The target is the multiple antibiotic resistance protein MarR from Bacillota.

Target sequence: MDDNKVSVQIKKTALVFDKISNQLLAPYGLSGSQFKILMVLYHAPMGSVRQIDIETKFAMTNPTVTGLVQKLEKSDLVTRIPHPQDKRSKILLLTDHAVEMKEELLALADALEFQMTKNLTEEECGQLSRLLQKISR

Starting minibinder sequence: SDDDDADLNGPSSEDASLAFEAGKKILNEAKAKGTSIAKTYRQLMAVGEKYKLKEIQVGVLFDAHLEMREKNLDFSDVLPSESAFRAALRAA

All structures and binding changes here are computational predictions, not measurements.

## Step 1: Leu66→Gln

The binder bearing Leu66→Gln falls far below the starting sequence in predicted binding. Leu66, on binder helix 3, rests against target Leu24, and with glutamine there the complex cannot be modeled reliably. A polar amide is probably a poor partner for that hydrophobic side chain. The starting design remains the parent sequence.

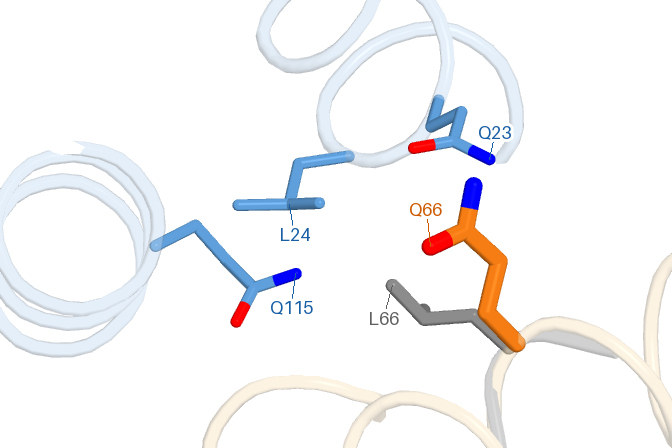
Leu66→Gln laid onto the parent's pose, with the old side chain in gray, the new one in orange, and target Gln23, Leu24 and Gln115 in blue. Each close-up shows one of several predicted models, with close polar atoms joined by dashes; the text counts only contacts that most of the models share.

## Step 2: Ala38→Thr

The Ala38→Thr variant is predicted to lose much of its affinity. Ala38, on binder helix 2, lies against target Glu104 while its backbone hydrogen-bonds to target Tyr28. The variant has no well-defined placement, perhaps because a branched, polar side chain does not suit so close an approach. Alanine stays.

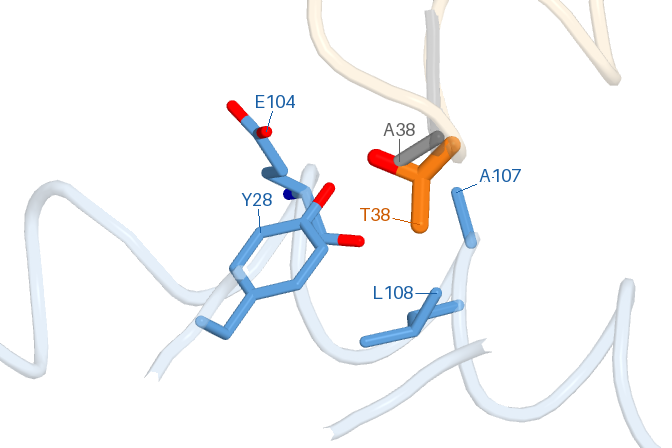
Ala38→Thr laid onto the parent's pose, beside target Tyr28, Glu104, Ala107 and Leu108.

## Step 3: Ile56→Ser

Ile56→Ser is flagged for a predicted affinity gain. On binder helix 3, isoleucine's contact with target Asn119 gives way to a hydrogen bond between the backbones of Ser56 and target Lys118. That bond does not use the serine hydroxyl, so the benefit may come from removing isoleucine, whose branch near the backbone could sit awkwardly against this target loop. Ser56 enters the parent sequence.

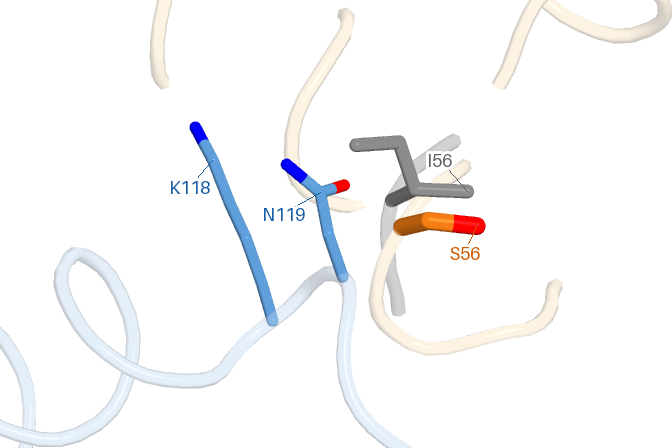
Ile56→Ser with target Lys118 and Asn119.

## Step 4: Gly59→Gln

When Gly59→Gln is introduced, the predicted complex is far weaker. Gly59, on binder helix 3, only grazes target Phe114 and Lys118, and the glutamine variant yields no trustworthy arrangement. Having no side chain may be what lets the helix lie close to the target here. The mutation is dropped.

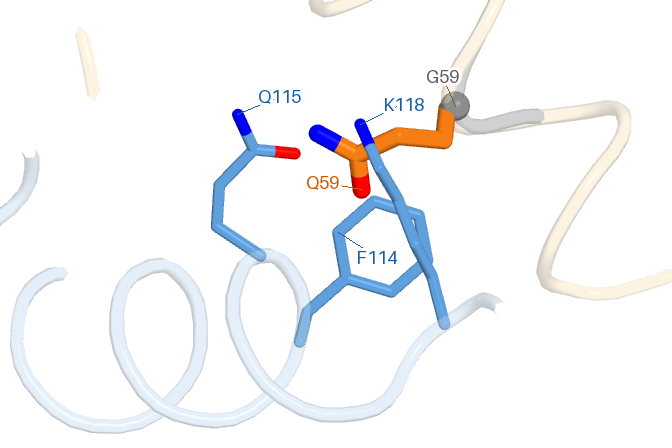
Gly59→Gln laid onto the parent's pose, near target Phe114, Gln115 and Lys118.

## Step 5: Asp63→Gln

Modeling suggests that Asp63→Gln greatly loosens binding relative to the parent sequence. Asp63, on binder helix 3, hydrogen-bonds to target Gln115 and forms a salt bridge with target Lys118. With glutamine, the binder's position becomes uncertain. A longer, neutral side chain cannot keep the charge pairing and may also misplace the hydrogen bond. Asp63 is retained.

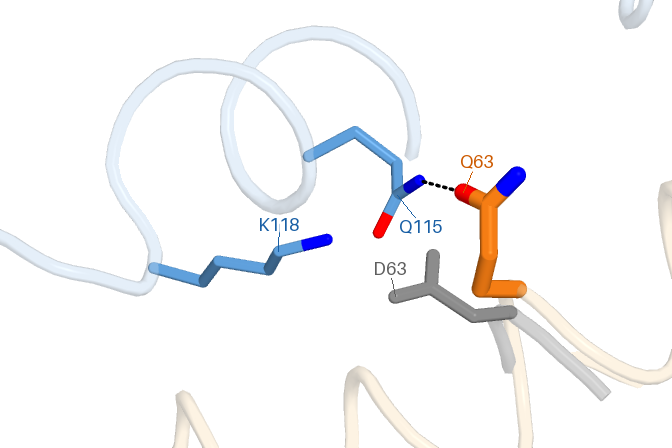
Asp63→Gln with target Gln115 and Lys118.

## Step 6: Asp63→Glu

If Asp63→Glu is introduced into the binder, binding is expected to weaken. Glutamate preserves the salt bridge to target Lys118 but loses the hydrogen bond to target Gln115. The setback is milder than with glutamine, which suggests that both the negative charge and aspartate's shorter reach contribute. The parent sequence is unchanged.

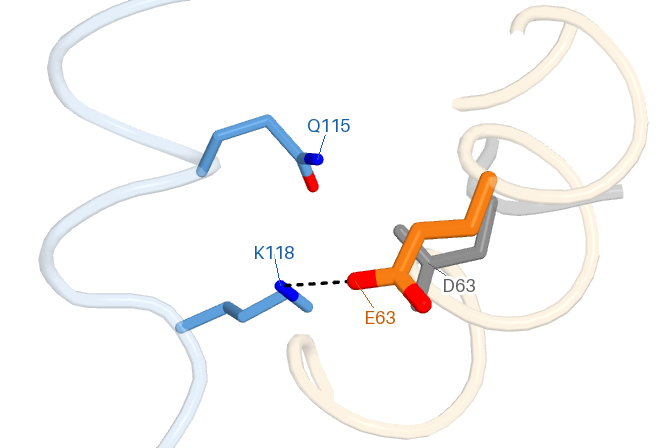
Asp63→Glu with target Gln115 and Lys118.

## Step 7: Ala38→Ser

The binder bearing Ala38→Ser is predicted to underperform the parent sequence by a wide margin. Serine still hydrogen-bonds to target Tyr28 and touches target Glu104, and it adds a hydrogen bond to the Glu104 backbone. These contacts do not explain the loss. Since threonine also fares badly, one possibility is that burying a hydroxyl here costs more than its bonds repay. Ala38 stays.

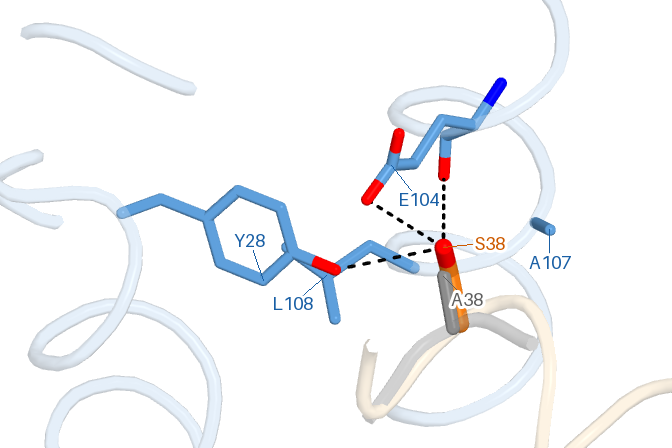
Ala38→Ser among target Tyr28, Glu104, Ala107 and Leu108.

## Step 8: Arg42→Lys

The Arg42→Lys variant gains predicted affinity. In the current parent, Arg42 on binder helix 2 simply leans on target Ala107. Lysine keeps that contact and forms a salt bridge with target Glu103. Both residues are positive, so the advantage is probably geometric, with the shorter lysine placing its charge nearer the carboxylate. Lys42 is carried forward with Ser56.

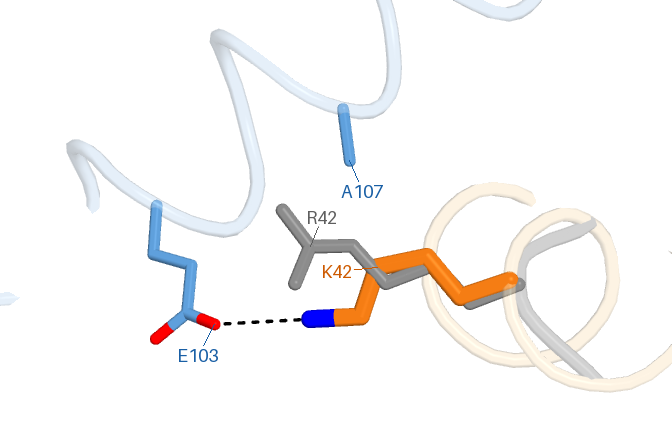
Arg42→Lys with target Glu103 and Ala107.

## Step 9: Leu66→Thr

Leu66→Thr is flagged for a large predicted affinity loss. Binder Leu66 lies against target Gln23 and Leu24 in this parent, whereas the threonine variant gives no dependable complex. Threonine is shorter, more polar and less favorable in a helix. Together with the glutamine result, this points to a need for a nonpolar side chain that reaches target Leu24. Leucine is kept.

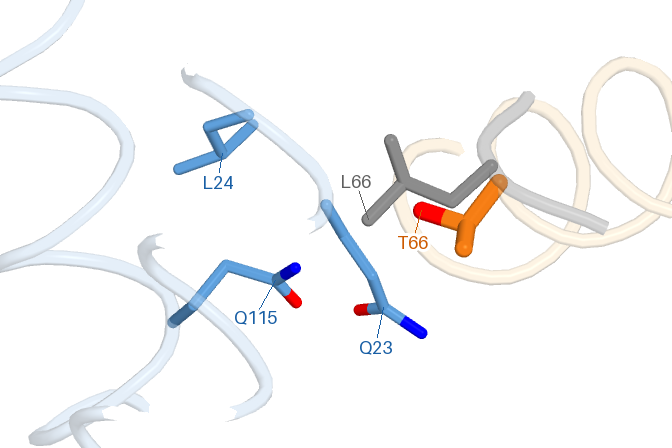
Leu66→Thr near target Gln23, Leu24 and Gln115.

## Step 10: Ser56→Tyr

When Ser56→Tyr is introduced, the modeled complex is about as tight as before. The backbone hydrogen bond to target Lys118 disappears, and tyrosine only brushes target Lys118 and Asn119. Neither that bond nor small size therefore seems essential, consistent with the earlier gain coming from the removal of isoleucine. Ser56 remains in the parent sequence.

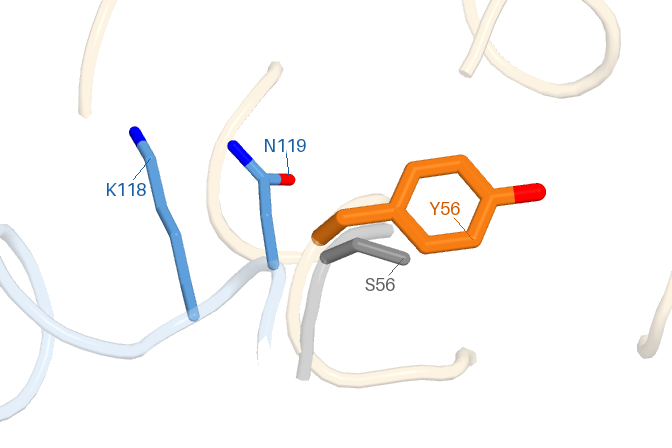
Ser56→Tyr with target Lys118 and Asn119.

## Step 11: Gly59→Gln

Modeling suggests that Gly59→Gln, now made in the parent carrying Lys42, sharply loosens binding. Glycine's glancing approach to target Phe114 and Lys118 again gives way to an unresolved binding mode. The improvement on binder helix 2 apparently cannot offset what may be crowding beside helix 3. Gly59 stays.

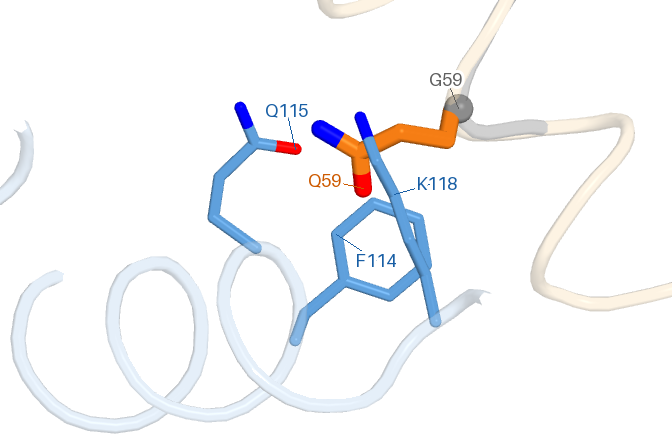
Gly59→Gln laid onto the parent's pose, beside target Phe114, Gln115 and Lys118.

## Step 12: Tyr41→Arg

If Tyr41→Arg is introduced, binding is expected to weaken greatly. Tyr41, on binder helix 2, spreads across target Asp110, Ala111 and Phe114, and the arginine variant cannot be placed with confidence. Although arginine could in principle pair with the aspartate, its flexible, charged side chain probably cannot replace a broad ring over the alanine and phenylalanine. The mutation is not kept.

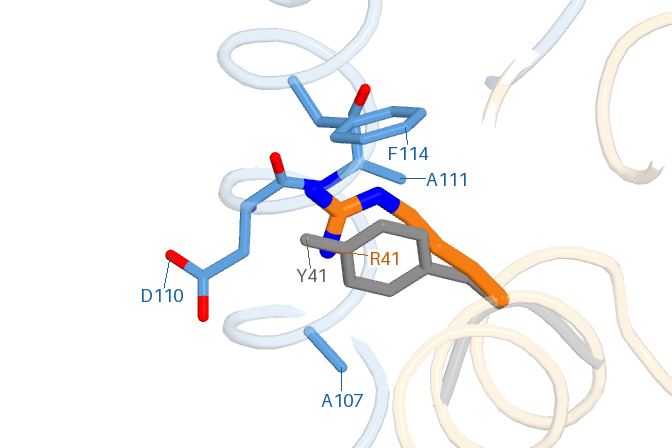
Tyr41→Arg laid onto the parent's pose, with target Ala107, Asp110, Ala111 and Phe114.

## Step 13: Gly59→Glu

The binder bearing Gly59→Glu trails far behind the parent sequence in predicted binding. Where glycine skims target Phe114 and Lys118, glutamate leaves no convincing bound structure, despite the nearby positive charge. Acid and amide fare alike, suggesting that the problem is lack of room. Glycine is retained.

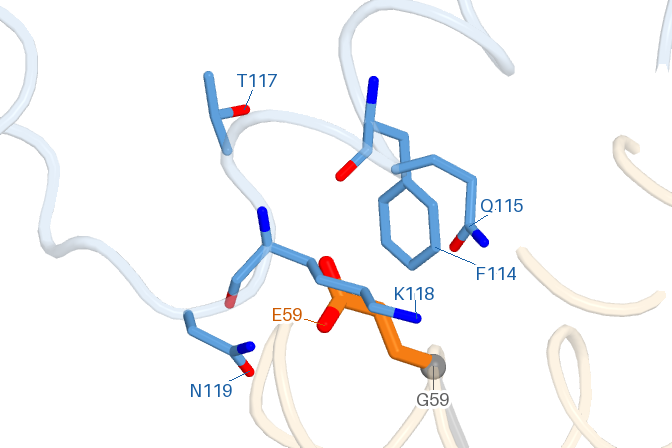
Gly59→Glu laid onto the parent's pose, near target Phe114, Gln115, Thr117, Lys118 and Asn119.

## Step 14: Ile37→Phe

The Ile37→Phe variant suffers a large drop in computed affinity. Ile37, on binder helix 2, nestles among target Leu24, Pro27 and Leu108. With phenylalanine, no reliable docking emerges. Both side chains are hydrophobic, so shape is the likely issue: the larger, rigid ring may not fit the space that isoleucine fills. Ile37 stays.

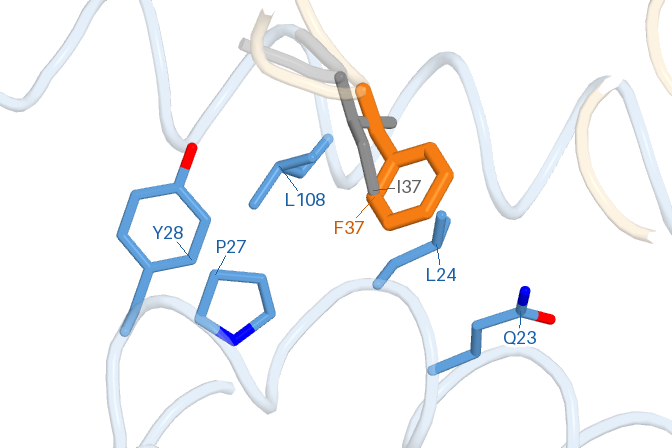
Ile37→Phe among target Gln23, Leu24, Pro27, Tyr28 and Leu108.

## Step 15: Glu55→Lys

Glu55→Lys is flagged for a gain in predicted affinity. Like glutamate, lysine at this helix 3 position lies along target Phe114 and Lys118, but it also hydrogen-bonds to the backbone of target Thr117 and Leu120. Its ammonium group can donate to backbone carbonyls, which a carboxylate cannot do. This plausibly outweighs the contact lost between binder Phe62 and target Leu24. Lys55 joins Lys42 and Ser56 in the parent sequence.

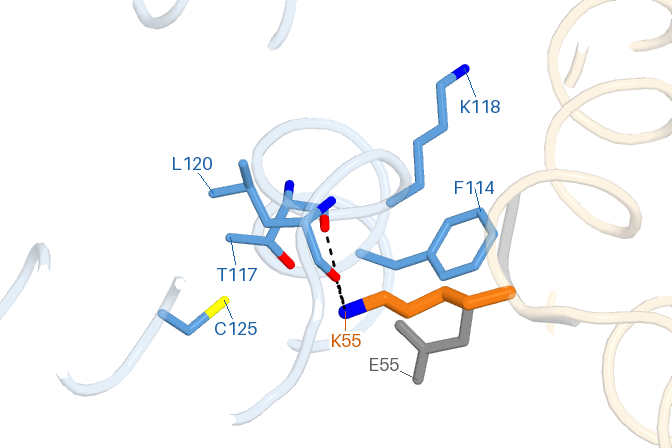
Glu55→Lys with target Phe114, Thr117, Lys118, Leu120 and Cys125.

## Step 16: Lys42→Tyr

When Lys42→Tyr is introduced, the computed complex is much weaker. Tyrosine still meets target Ala107 but trades the salt bridge with target Glu103 for a hydrogen bond to target Asp110. The effects spread: binder Ile37 and Ala38 lose touch with target Leu108, and Ala38 loses its backbone hydrogen bond to target Tyr28. New contacts, from binder Ile37 to target Tyr28 and binder Phe62 to target Leu24, do not appear to compensate. The ring may shift how helix 2 sits. Lys42 is kept.

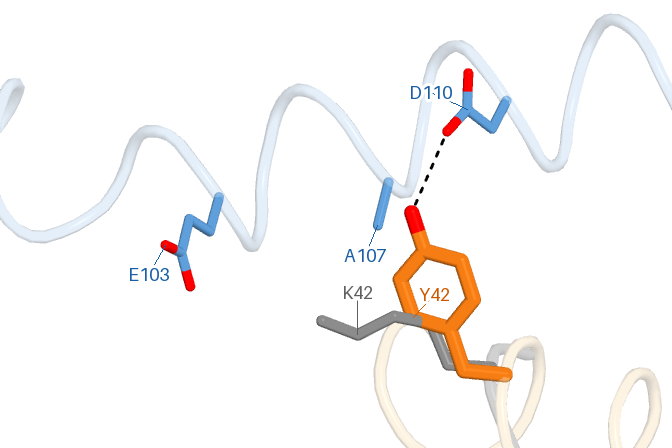
Lys42→Tyr with target Glu103, Ala107 and Asp110.

## Step 17: Gly59→Ile

The modeled complex suggests that Gly59→Ile binds far more loosely than the parent sequence. Isoleucine presses on target Phe114, Gln115 and Lys118, where glycine makes hardly any contact. However, binder Phe62 comes away from target Phe114, and binder Ser56 loses its backbone bond to target Lys118. The added side chain seems to act as a wedge, gaining contacts at its neighbors' expense. Gly59 stays.

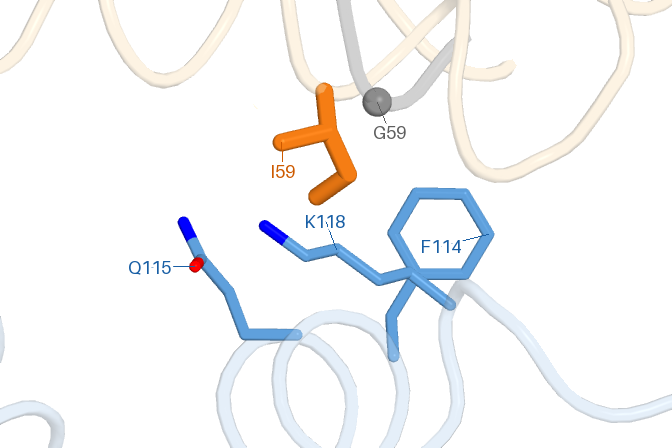
Gly59→Ile with target Phe114, Gln115 and Lys118.

## Step 18: Lys55→Arg

If Lys55→Arg is introduced, binding is expected to stay about the same. Arginine remains against target Phe114 and hydrogen-bonds to target Thr117, but lacks lysine's contacts with target Lys118 and Leu120. A long, positive hydrogen-bond donor seems to matter more than the exact set of partners. The parent sequence keeps Lys55.

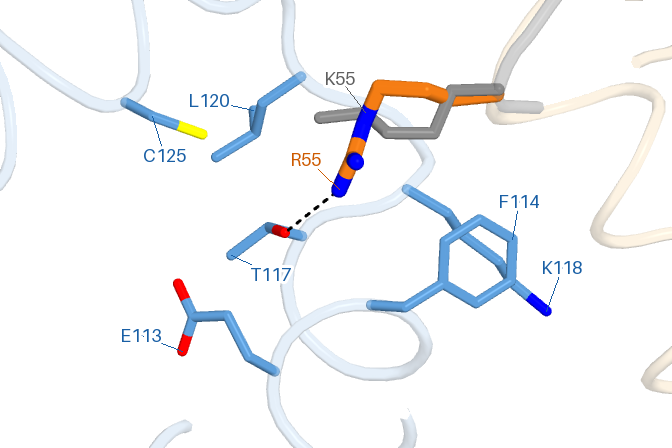
Lys55→Arg near target Glu113, Phe114, Thr117, Lys118, Leu120 and Cys125.

## Step 19: Val58→Ile

The binder bearing Val58→Ile is predicted to perform like the parent sequence. Either residue at this helix 3 position sits against target Phe114. The extra carbon appears to be accommodated without reaching any new partner, and Val58 is retained.

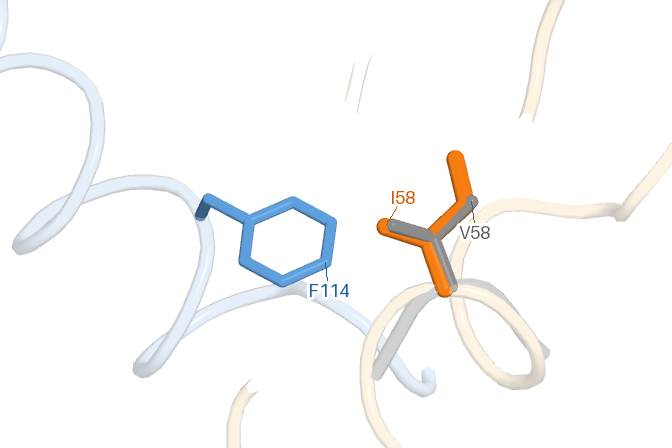
Val58→Ile with target Phe114.

## The resulting design

The best design carries Arg42→Lys/Glu55→Lys/Ile56→Ser. It is predicted to bind far better than the starting design, and its interface is modeled with confidence.

Final sequence: SDDDDADLNGPSSEDASLAFEAGKKILNEAKAKGTSIAKTYKQLMAVGEKYKLKKSQVGVLFDAHLEMREKNLDFSDVLPSESAFRAALRAA

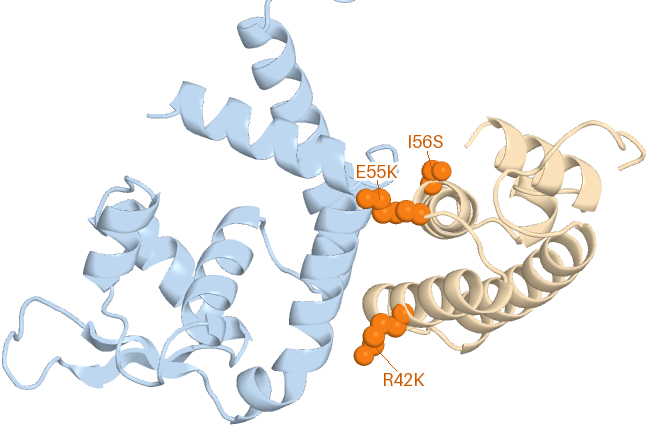
The whole final complex, with the target in pale blue, the binder in pale orange, and the side chains of Lys42, Lys55 and Ser56 as orange spheres.

The predictions favor a closely fitted nonpolar center on binder helices 2 and 3. Position 37 suits an aliphatic residue against target Leu24, Pro27 and Leu108, position 41 an aromatic ring over target Ala111 and Phe114, and position 66 a leucine reaching target Leu24. Binder Met45, Val58 and Phe62 also gather around target Phe114. Of these only position 58 is varied, and it accepts isoleucine.

Around that center, the models prefer well-placed charges: lysine at 42 for target Glu103, aspartate at 63 for target Gln115 and Lys118, and lysine or arginine at 55 to donate a hydrogen bond to target Thr117. Position 56 is more permissive, with serine favored over isoleucine and tyrosine doing about as well as serine.

The closest approaches are predicted to do best with alanine at 38 and glycine at 59. The changes to avoid are a hydroxyl at 38, added bulk at 59, an aromatic ring at 37 or 42, arginine at 41, a polar residue at 66, and a longer or neutral side chain at 63.